Interviewer: The target is a DUF1811 family protein from Bacillaceae.

Target sequence: MAHPYKTYSHQQLQEEVEILKEKLKQAQLEDRTNHILVYTRKIELVQSFMLNPDDFQPGDIFEIIQEPDYLFEIIEISGVTAWGYKIYKGDGKKDHEQRGKLLAQLRQTTECI

Starting minibinder: MSRLEEALRLAREYAEDKGRDDKGGVKIVYALIDKYAAESSGEERERLLELQFEVDDMFEKANEQ

Modelled complex:
């Protein structure tokens, strides 16, 4: 019912990703916008359970894969969700509202300073 | 009405109103849940994030017709 992925092995998680990717491909072929959004989010969730949480620490700054104009400063990790603040790359301005991002939505920054 | 109950009510309305919604109505529901979760903490925040799976199921079933 909920997301049981917490108890999945890495192999089970990978198999789930492949199943979801096929469902996403079919939704794209049929242009079913709601299904595209649902399967995209489910894939990100499953992939987050495959990541090493030690790679994500409070204080770290990441890029957001689907929002390349923003950085993300992590304040807290809860399960596979990083809570923190978006930072606009253009002016370095930190957003006032805290946001939750799945770990799989974040990418190591390649930028220096 | 709690924010969890409100989000669930809106998700049902969007899912039931459009059996096959090509405009991405689930995106509106996701945005509302994200907003409420950002304004919450602790157990309420976790329950709101778990609600996203229930929303996924509602839209998936509603769009199978």
């Amino acid at each position: 019912m909920a997301h049981p992925y917490k108890t999945y092995s890495h192999q089970q998680l990978q198999e789930e990703v492949e199943i979801l990717k096929e469902k996403l491909k079919q939704a794209q072929l049929e242009d079913r916008t709601n299904h595209i959004l649902v399967y995209t989010r489910k894939i990100e969730l499953v992939q987050s359970f495959m990541l090493n949480p030690d790679d994500f620490q409070p204080g770290d700054i990441f890029e957001i894969i689907q929002e390349p104009d923003y950085l993300f400063e992590i304040i807290e990790i809860s399960g596979v969700t990083a809570w923190g603040y978006k930072i606009y790359k253009g002016d370095g301005k930190k957003d006032h509202e805290q946001r939750g991002k799945l770990l799989a939505q974040l990418r190591q920054t390649t930028e220096c300073i | 009405m709690s924010r969890l109950e409100e989000a669930l009510r809106l998700a049902r309305e969007y899912a039931e109103d459009k059996g096959r919604d090509d405009k991405g109505g689930v995106k509106i529901v996701y945005a509302l849940i994200d907003k409420y979760a950002a304004e919450s903490s602790g157990e309420e925040r976790e329950r709101l994030l778990e609600l996203q799976f229930e929303v996924d199921d509602m839209f998936e079933k509603a769009n199978e017709q």

All structures and binding effects discussed here are computed, not measured.

What do R20→E and D22→Q, both in the binder's second helix, do?

Designer: Computed binding is essentially unchanged. R20 has no stable partner, whereas E20 rests against target R32 and hydrogen-bonds to target H35. Meanwhile, position 22 gives up its backbone hydrogen bond to target T33. The gains and losses may cancel, and the starting design remains the current lead.

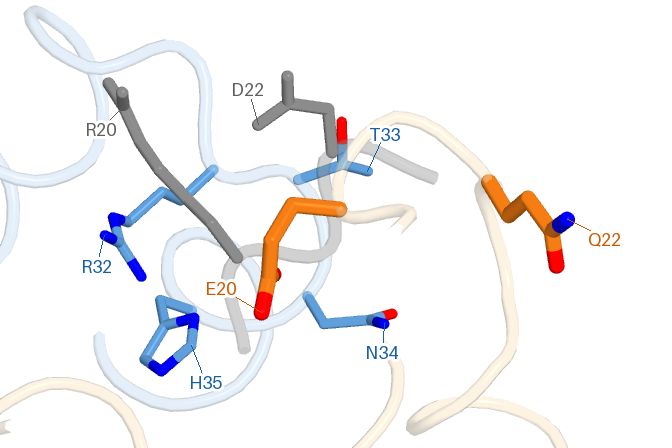
R20→E and D22→Q near target R32, T33, N34 and H35, with old side chains gray, new ones orange and target residues blue. In every panel, a dashed line is a polar contact in that particular model; some don't hold up in repeat predictions, and the text doesn't count them.

Interviewer: How about R45→L and E60→R in helix 4?

Designer: Computed binding goes down sharply. In the lead, R45 contacts target W83 and Q98, while E60 forms a salt bridge with target K42. The variant cannot be placed reliably, but leucine plausibly lacks the reach and polarity of arginine, and R60 may repel that lysine.

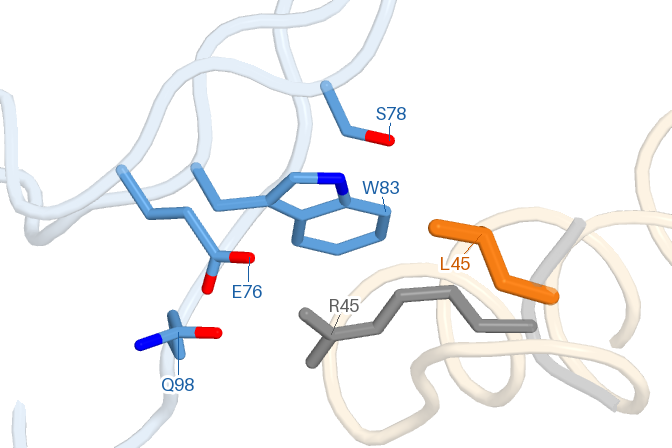
R45→L overlaid on the earlier pose, beside target E76, S78, W83 and Q98.

Interviewer: And D22→E, D34→N and D56→E, spread across helices 2 to 4?

Designer: That combination is computed to be favorable and becomes the current lead. Binder position 34 trades a salt bridge with target R41 for a hydrogen bond to the target's G100 backbone. E56 still lies against target V38 and K42, while position 22 lets go of target T33. Contacts also shift elsewhere, so no single substitution can take the credit.

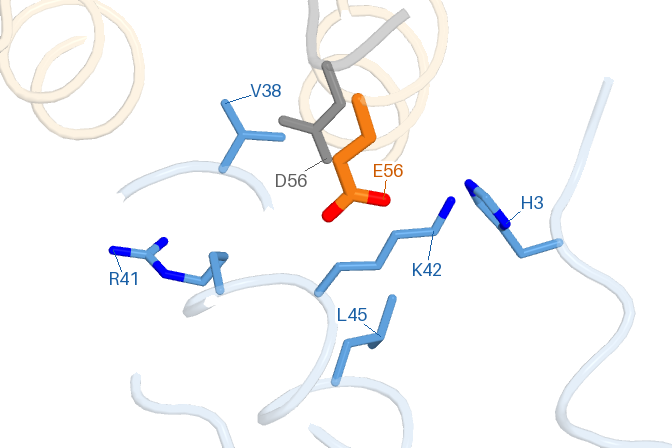
D56→E among target V38, R41, K42 and L45.

Interviewer: What happens with R20→M and D21→E in helix 2, plus E64→L in the tail?

Designer: Computed binding goes down, so the lead stands. D21's hydrogen bond to target N34 disappears, M20 only grazes that residue, and position 64 has no lasting contact either way. Binder Y14 and F59 also lose packing against the target's N34 to V38 stretch, which may contribute.

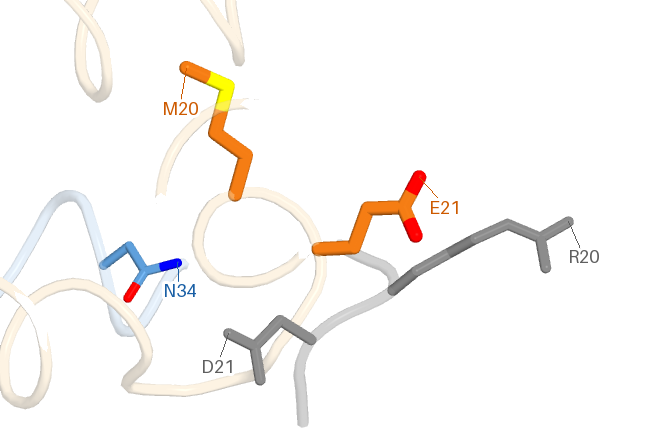
D21→E and R20→M with target N34, the old binder overlaid on the new pose.

Interviewer: Suppose D21→E comes with Q52→I in helix 4?

Designer: Computed binding goes up, making this the current lead. Q52 only brushes target R41, but I52 packs against it, and binder E56 gains a salt bridge to the same arginine. Position 21 again loses its hydrogen bond. Isoleucine may suit the nonpolar stem of the arginine while glutamate meets its charged tip, though neither substitution is tested alone.

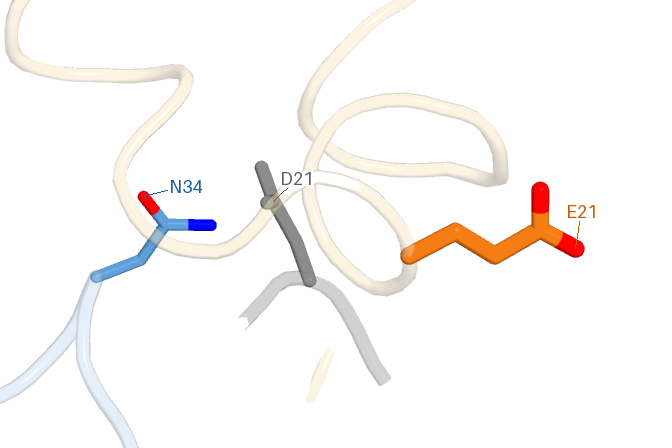
D21→E shown with target N34.

Interviewer: What of K27→F and A37→W in helix 3?

Designer: They are computed to be strongly unfavorable. In the lead, K27 lightly touches target L37, and A37 sits against target W83. A second tryptophan may not fit where a methyl group does, but without a dependable model of the complex, that remains an inference.

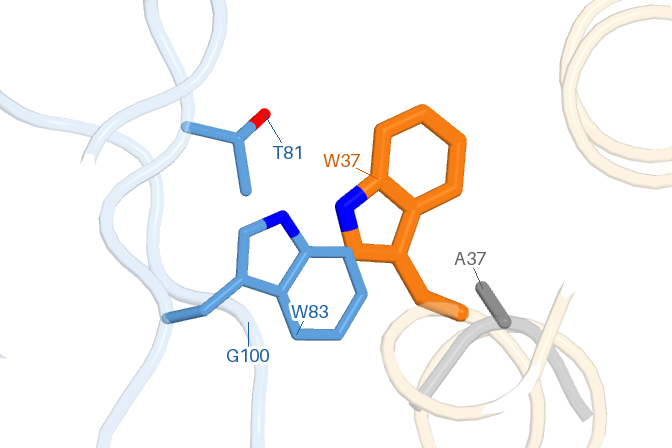
A37→W overlaid on the earlier pose, near target T81, W83 and G100.

Interviewer: How does a variant with K27→N, R45→W, E60→M and N63→W fare?

Designer: Computed binding falls steeply, and the binder's placement becomes uncertain. The substitutions remove the charges behind two salt bridges, R45 to target E76 and E60 to target K42. They also put a bulky ring in the tail, where N63 meets target H35. Their separate effects cannot be untangled here.

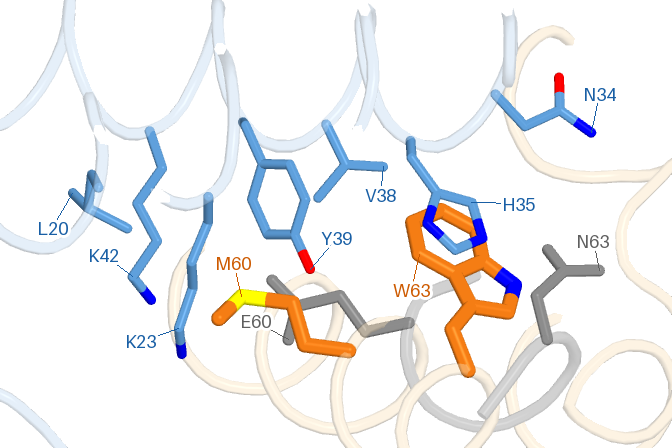
E60→M and N63→W with target H35, V38, Y39 and K42.

Interviewer: What about F53→I and E56→Q in helix 4?

Designer: The pair is computed to be highly unfavorable, with no trustworthy bound structure. The lead's F53 packs against target L45, and E56 pairs with target R41. Isoleucine may not reach as far as the aromatic ring, and glutamine keeps glutamate's size but cannot form a salt bridge.

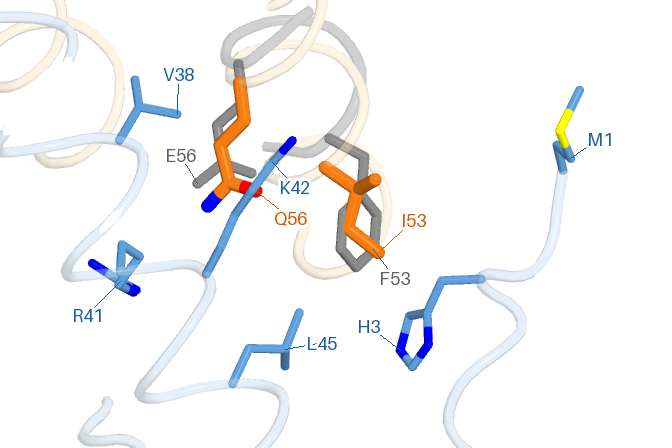
F53→I and E56→Q with target V38, R41, K42 and L45.

Interviewer: Farther along that helix, what do F59→M and E60→L do?

Designer: Computed binding holds about level, and neither is carried forward. M59 only skims target N34, where F59 packs. L60 loses the salt bridge to target K42 but keeps the packing on V38 and Y39 and adds contact with H35. Binder E56 now pairs with that lysine, which may compensate.

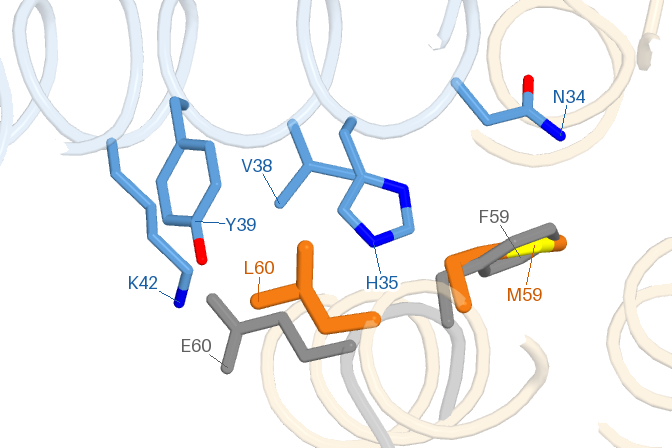
F59→M and E60→L beside target N34, H35, V38, Y39 and K42.

Interviewer: And K23→Q in helix 2 together with R45→I?

Designer: Computed binding drops a long way. In the lead, K23 pairs with target D31 and R45 with target E76. Neutral replacements can keep neither salt bridge, which is a plausible cause, although the variant's own contacts are too uncertain to read.

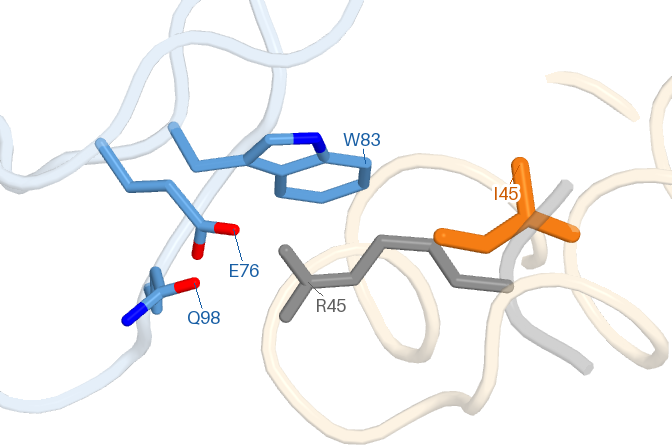
R45→I overlaid on the earlier pose, near target E76, W83 and Q98.

Interviewer: What comes of E13→R in helix 1 with R20→M?

Designer: Computed binding goes up substantially, and this becomes the current lead. The substituted residues' contacts don't explain it: position 13 has no steady partner, and position 20 still just grazes target N34. The effect may be indirect, since binder E21 gains hydrogen bonds to the backbone of target T33 and N34, and E56 gains a salt bridge to target K42. R20→M also appears in an earlier unfavorable variant, so context seems to matter.

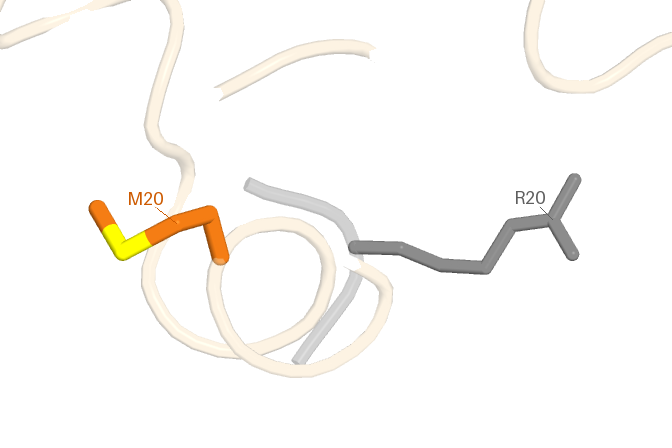
R20→M, with the old binder overlaid on the new pose.

Interviewer: How about E21→D, N34→E, I52→R and N63→L on the binder?

Designer: Together they are computed to be very unfavorable. The shorter D21 loses the hydrogen bonds to target T33 and N34, and E34 loses the one to target G100. R52 bonds to target T81 instead of packing on R41. L63 settles against target H35, V38 and Y39, but the new contacts apparently cannot offset the losses.

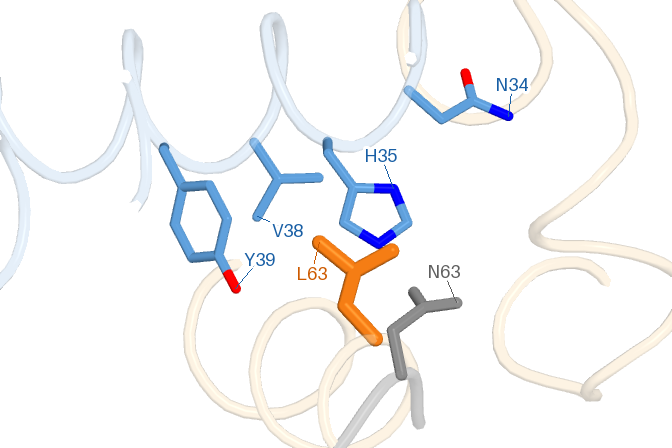
N63→L near target H35, V38 and Y39, with the old binder overlaid on the new pose.

Interviewer: What is the effect of R9→A, A38→G, M58→I and E64→L?

Designer: Computed binding rises, and all four pass into the current lead. Their own contacts offer little explanation: A9, I58 and L64 have no stable partners, and G38 in helix 3 touches target W83 and Q98 less than alanine does. A small repositioning may help, as binder K35 gains a salt bridge with target E97, R45 a hydrogen bond to target Q98, and F59 a backbone hydrogen bond to target H35.

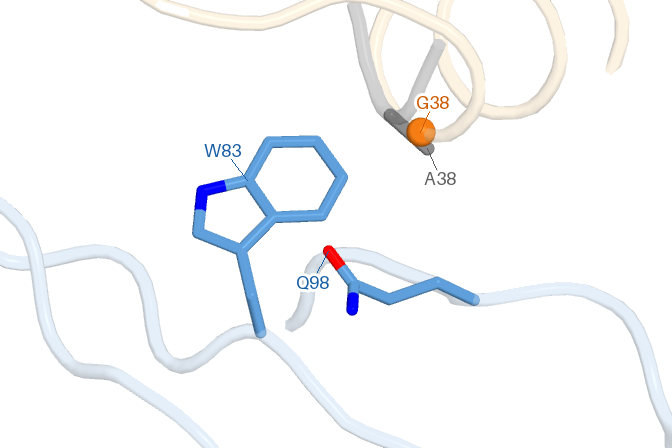
A38→G beside target W83 and Q98.

Interviewer: And E21→G, V26→I, G38→D and A62→E?

Designer: Computed binding goes down heavily, leaving no credible arrangement to inspect. Glycine removes the E21 side chain that engages target T33 and N34. V26 already nestles against target N34, L37 and V38, so isoleucine could crowd it. The two new acids, near target W83 and R32 respectively, may also play a part.

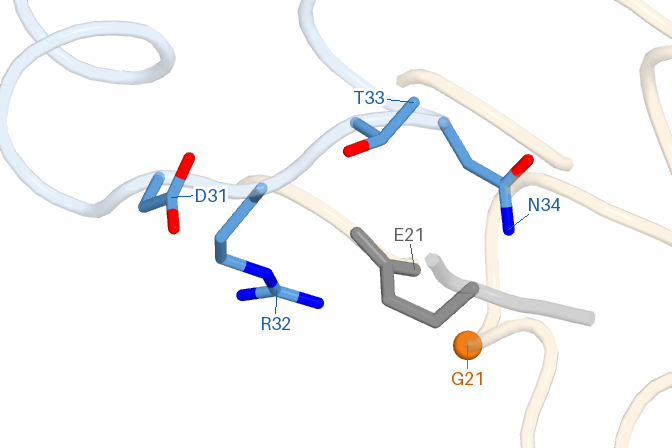
E21→G overlaid on the earlier pose, by target D31, R32, T33 and N34.

Interviewer: What do Y30→W, G38→K and R45→Y give?

Designer: A large fall in computed binding. In the lead, Y30 leans on target R41, while G38 and R45 both lie by target W83 and Q98. The new contacts are unresolved, but larger residues in helix 3 might crowd the interface, and tyrosine cannot replace arginine's salt bridge to target E76.

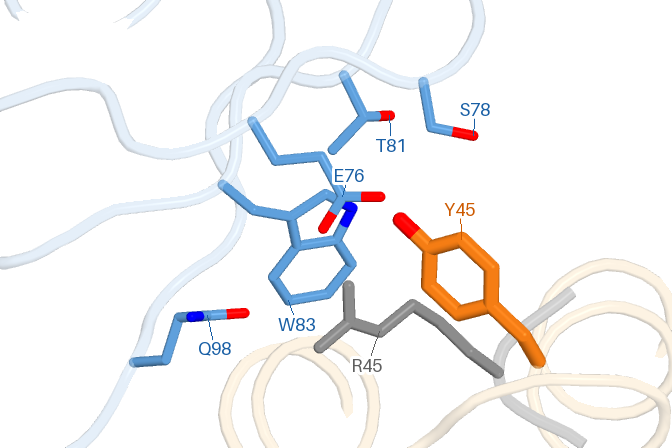
R45→Y overlaid on the earlier pose, among target E76, T81, W83 and Q98.

Interviewer: How does R45→E with I52→V compare?

Designer: It is computed to be markedly unfavorable, and no convincing complex emerges. Glutamate would put a negative charge near target E76, probably turning attraction into repulsion. Valine, one carbon smaller than isoleucine, may also cover less of target R41.

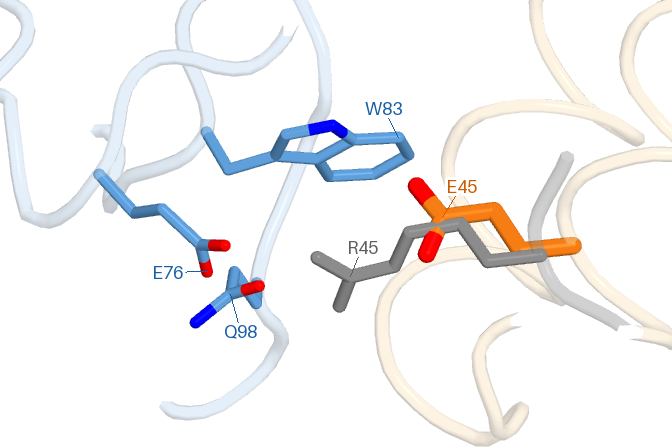
R45→E overlaid on the earlier pose, with target E76, W83 and Q98.

Interviewer: What about E21→S and F59→Q?

Designer: Computed binding goes down greatly, with the binding geometry left in doubt. Both original residues pack against target N34. Serine is probably too short to reproduce E21's hydrogen bonds, and glutamine replaces F59's nonpolar ring with a polar amide.

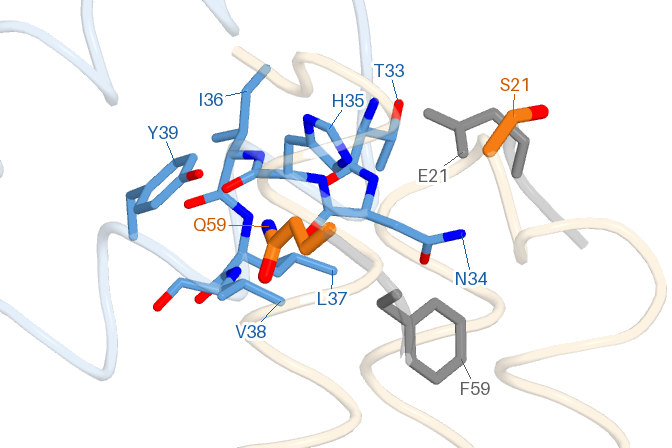
E21→S and F59→Q overlaid on the earlier pose, near target T33, N34, H35 and V38.

Interviewer: Which design comes out best overall?

Designer: The current lead, whose computed binding is far above that of the start. It carries R9→A, E13→R, R20→M, D21→E, D22→E, D34→N, A38→G, Q52→I, D56→E, M58→I and E64→L.

Final sequence: MSRLEEALALARRYAEDKGMEEKGGVKIVYALINKYAGESSGEERERLLELIFEVEDIFEKANLQ

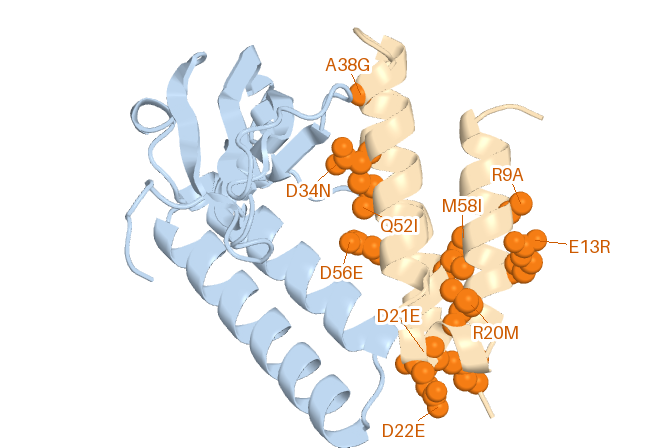
The whole final complex, with the target pale blue, the binder pale orange and side chains that differ from the start as orange spheres.

Interviewer: So what does this target want from a binder?

Designer: The predictions favor covering three patches, though every variant combines substitutions, so individual preferences are inferred. Around target T33 to V38, they favor a long hydrogen-bond acceptor such as glutamate at binder position 21, backbone bonds from G25 and V26, and nonpolar packing at 26 and 59.

Around target R41, K42 and L45, they favor binder Y30, I52 and F53 for packing, with glutamate at 56 to meet both positive charges. Binder position 60 accepts glutamate or, alongside M59, leucine.

On the target's strands, they favor arginine at binder position 45, reaching target E76, W83 and Q98. Binder L49 and small residues at 37 and 38 flank that tryptophan, while a neutral asparagine at 34 bonds to target G100 and K35 pairs with target E97.

The predictions argue against adding bulk at binder positions 37 and 38, shortening E21, neutralizing E56 or putting a positive charge at 52 or 60. Most consistently, every variant that replaces R45 is computed to bind far worse.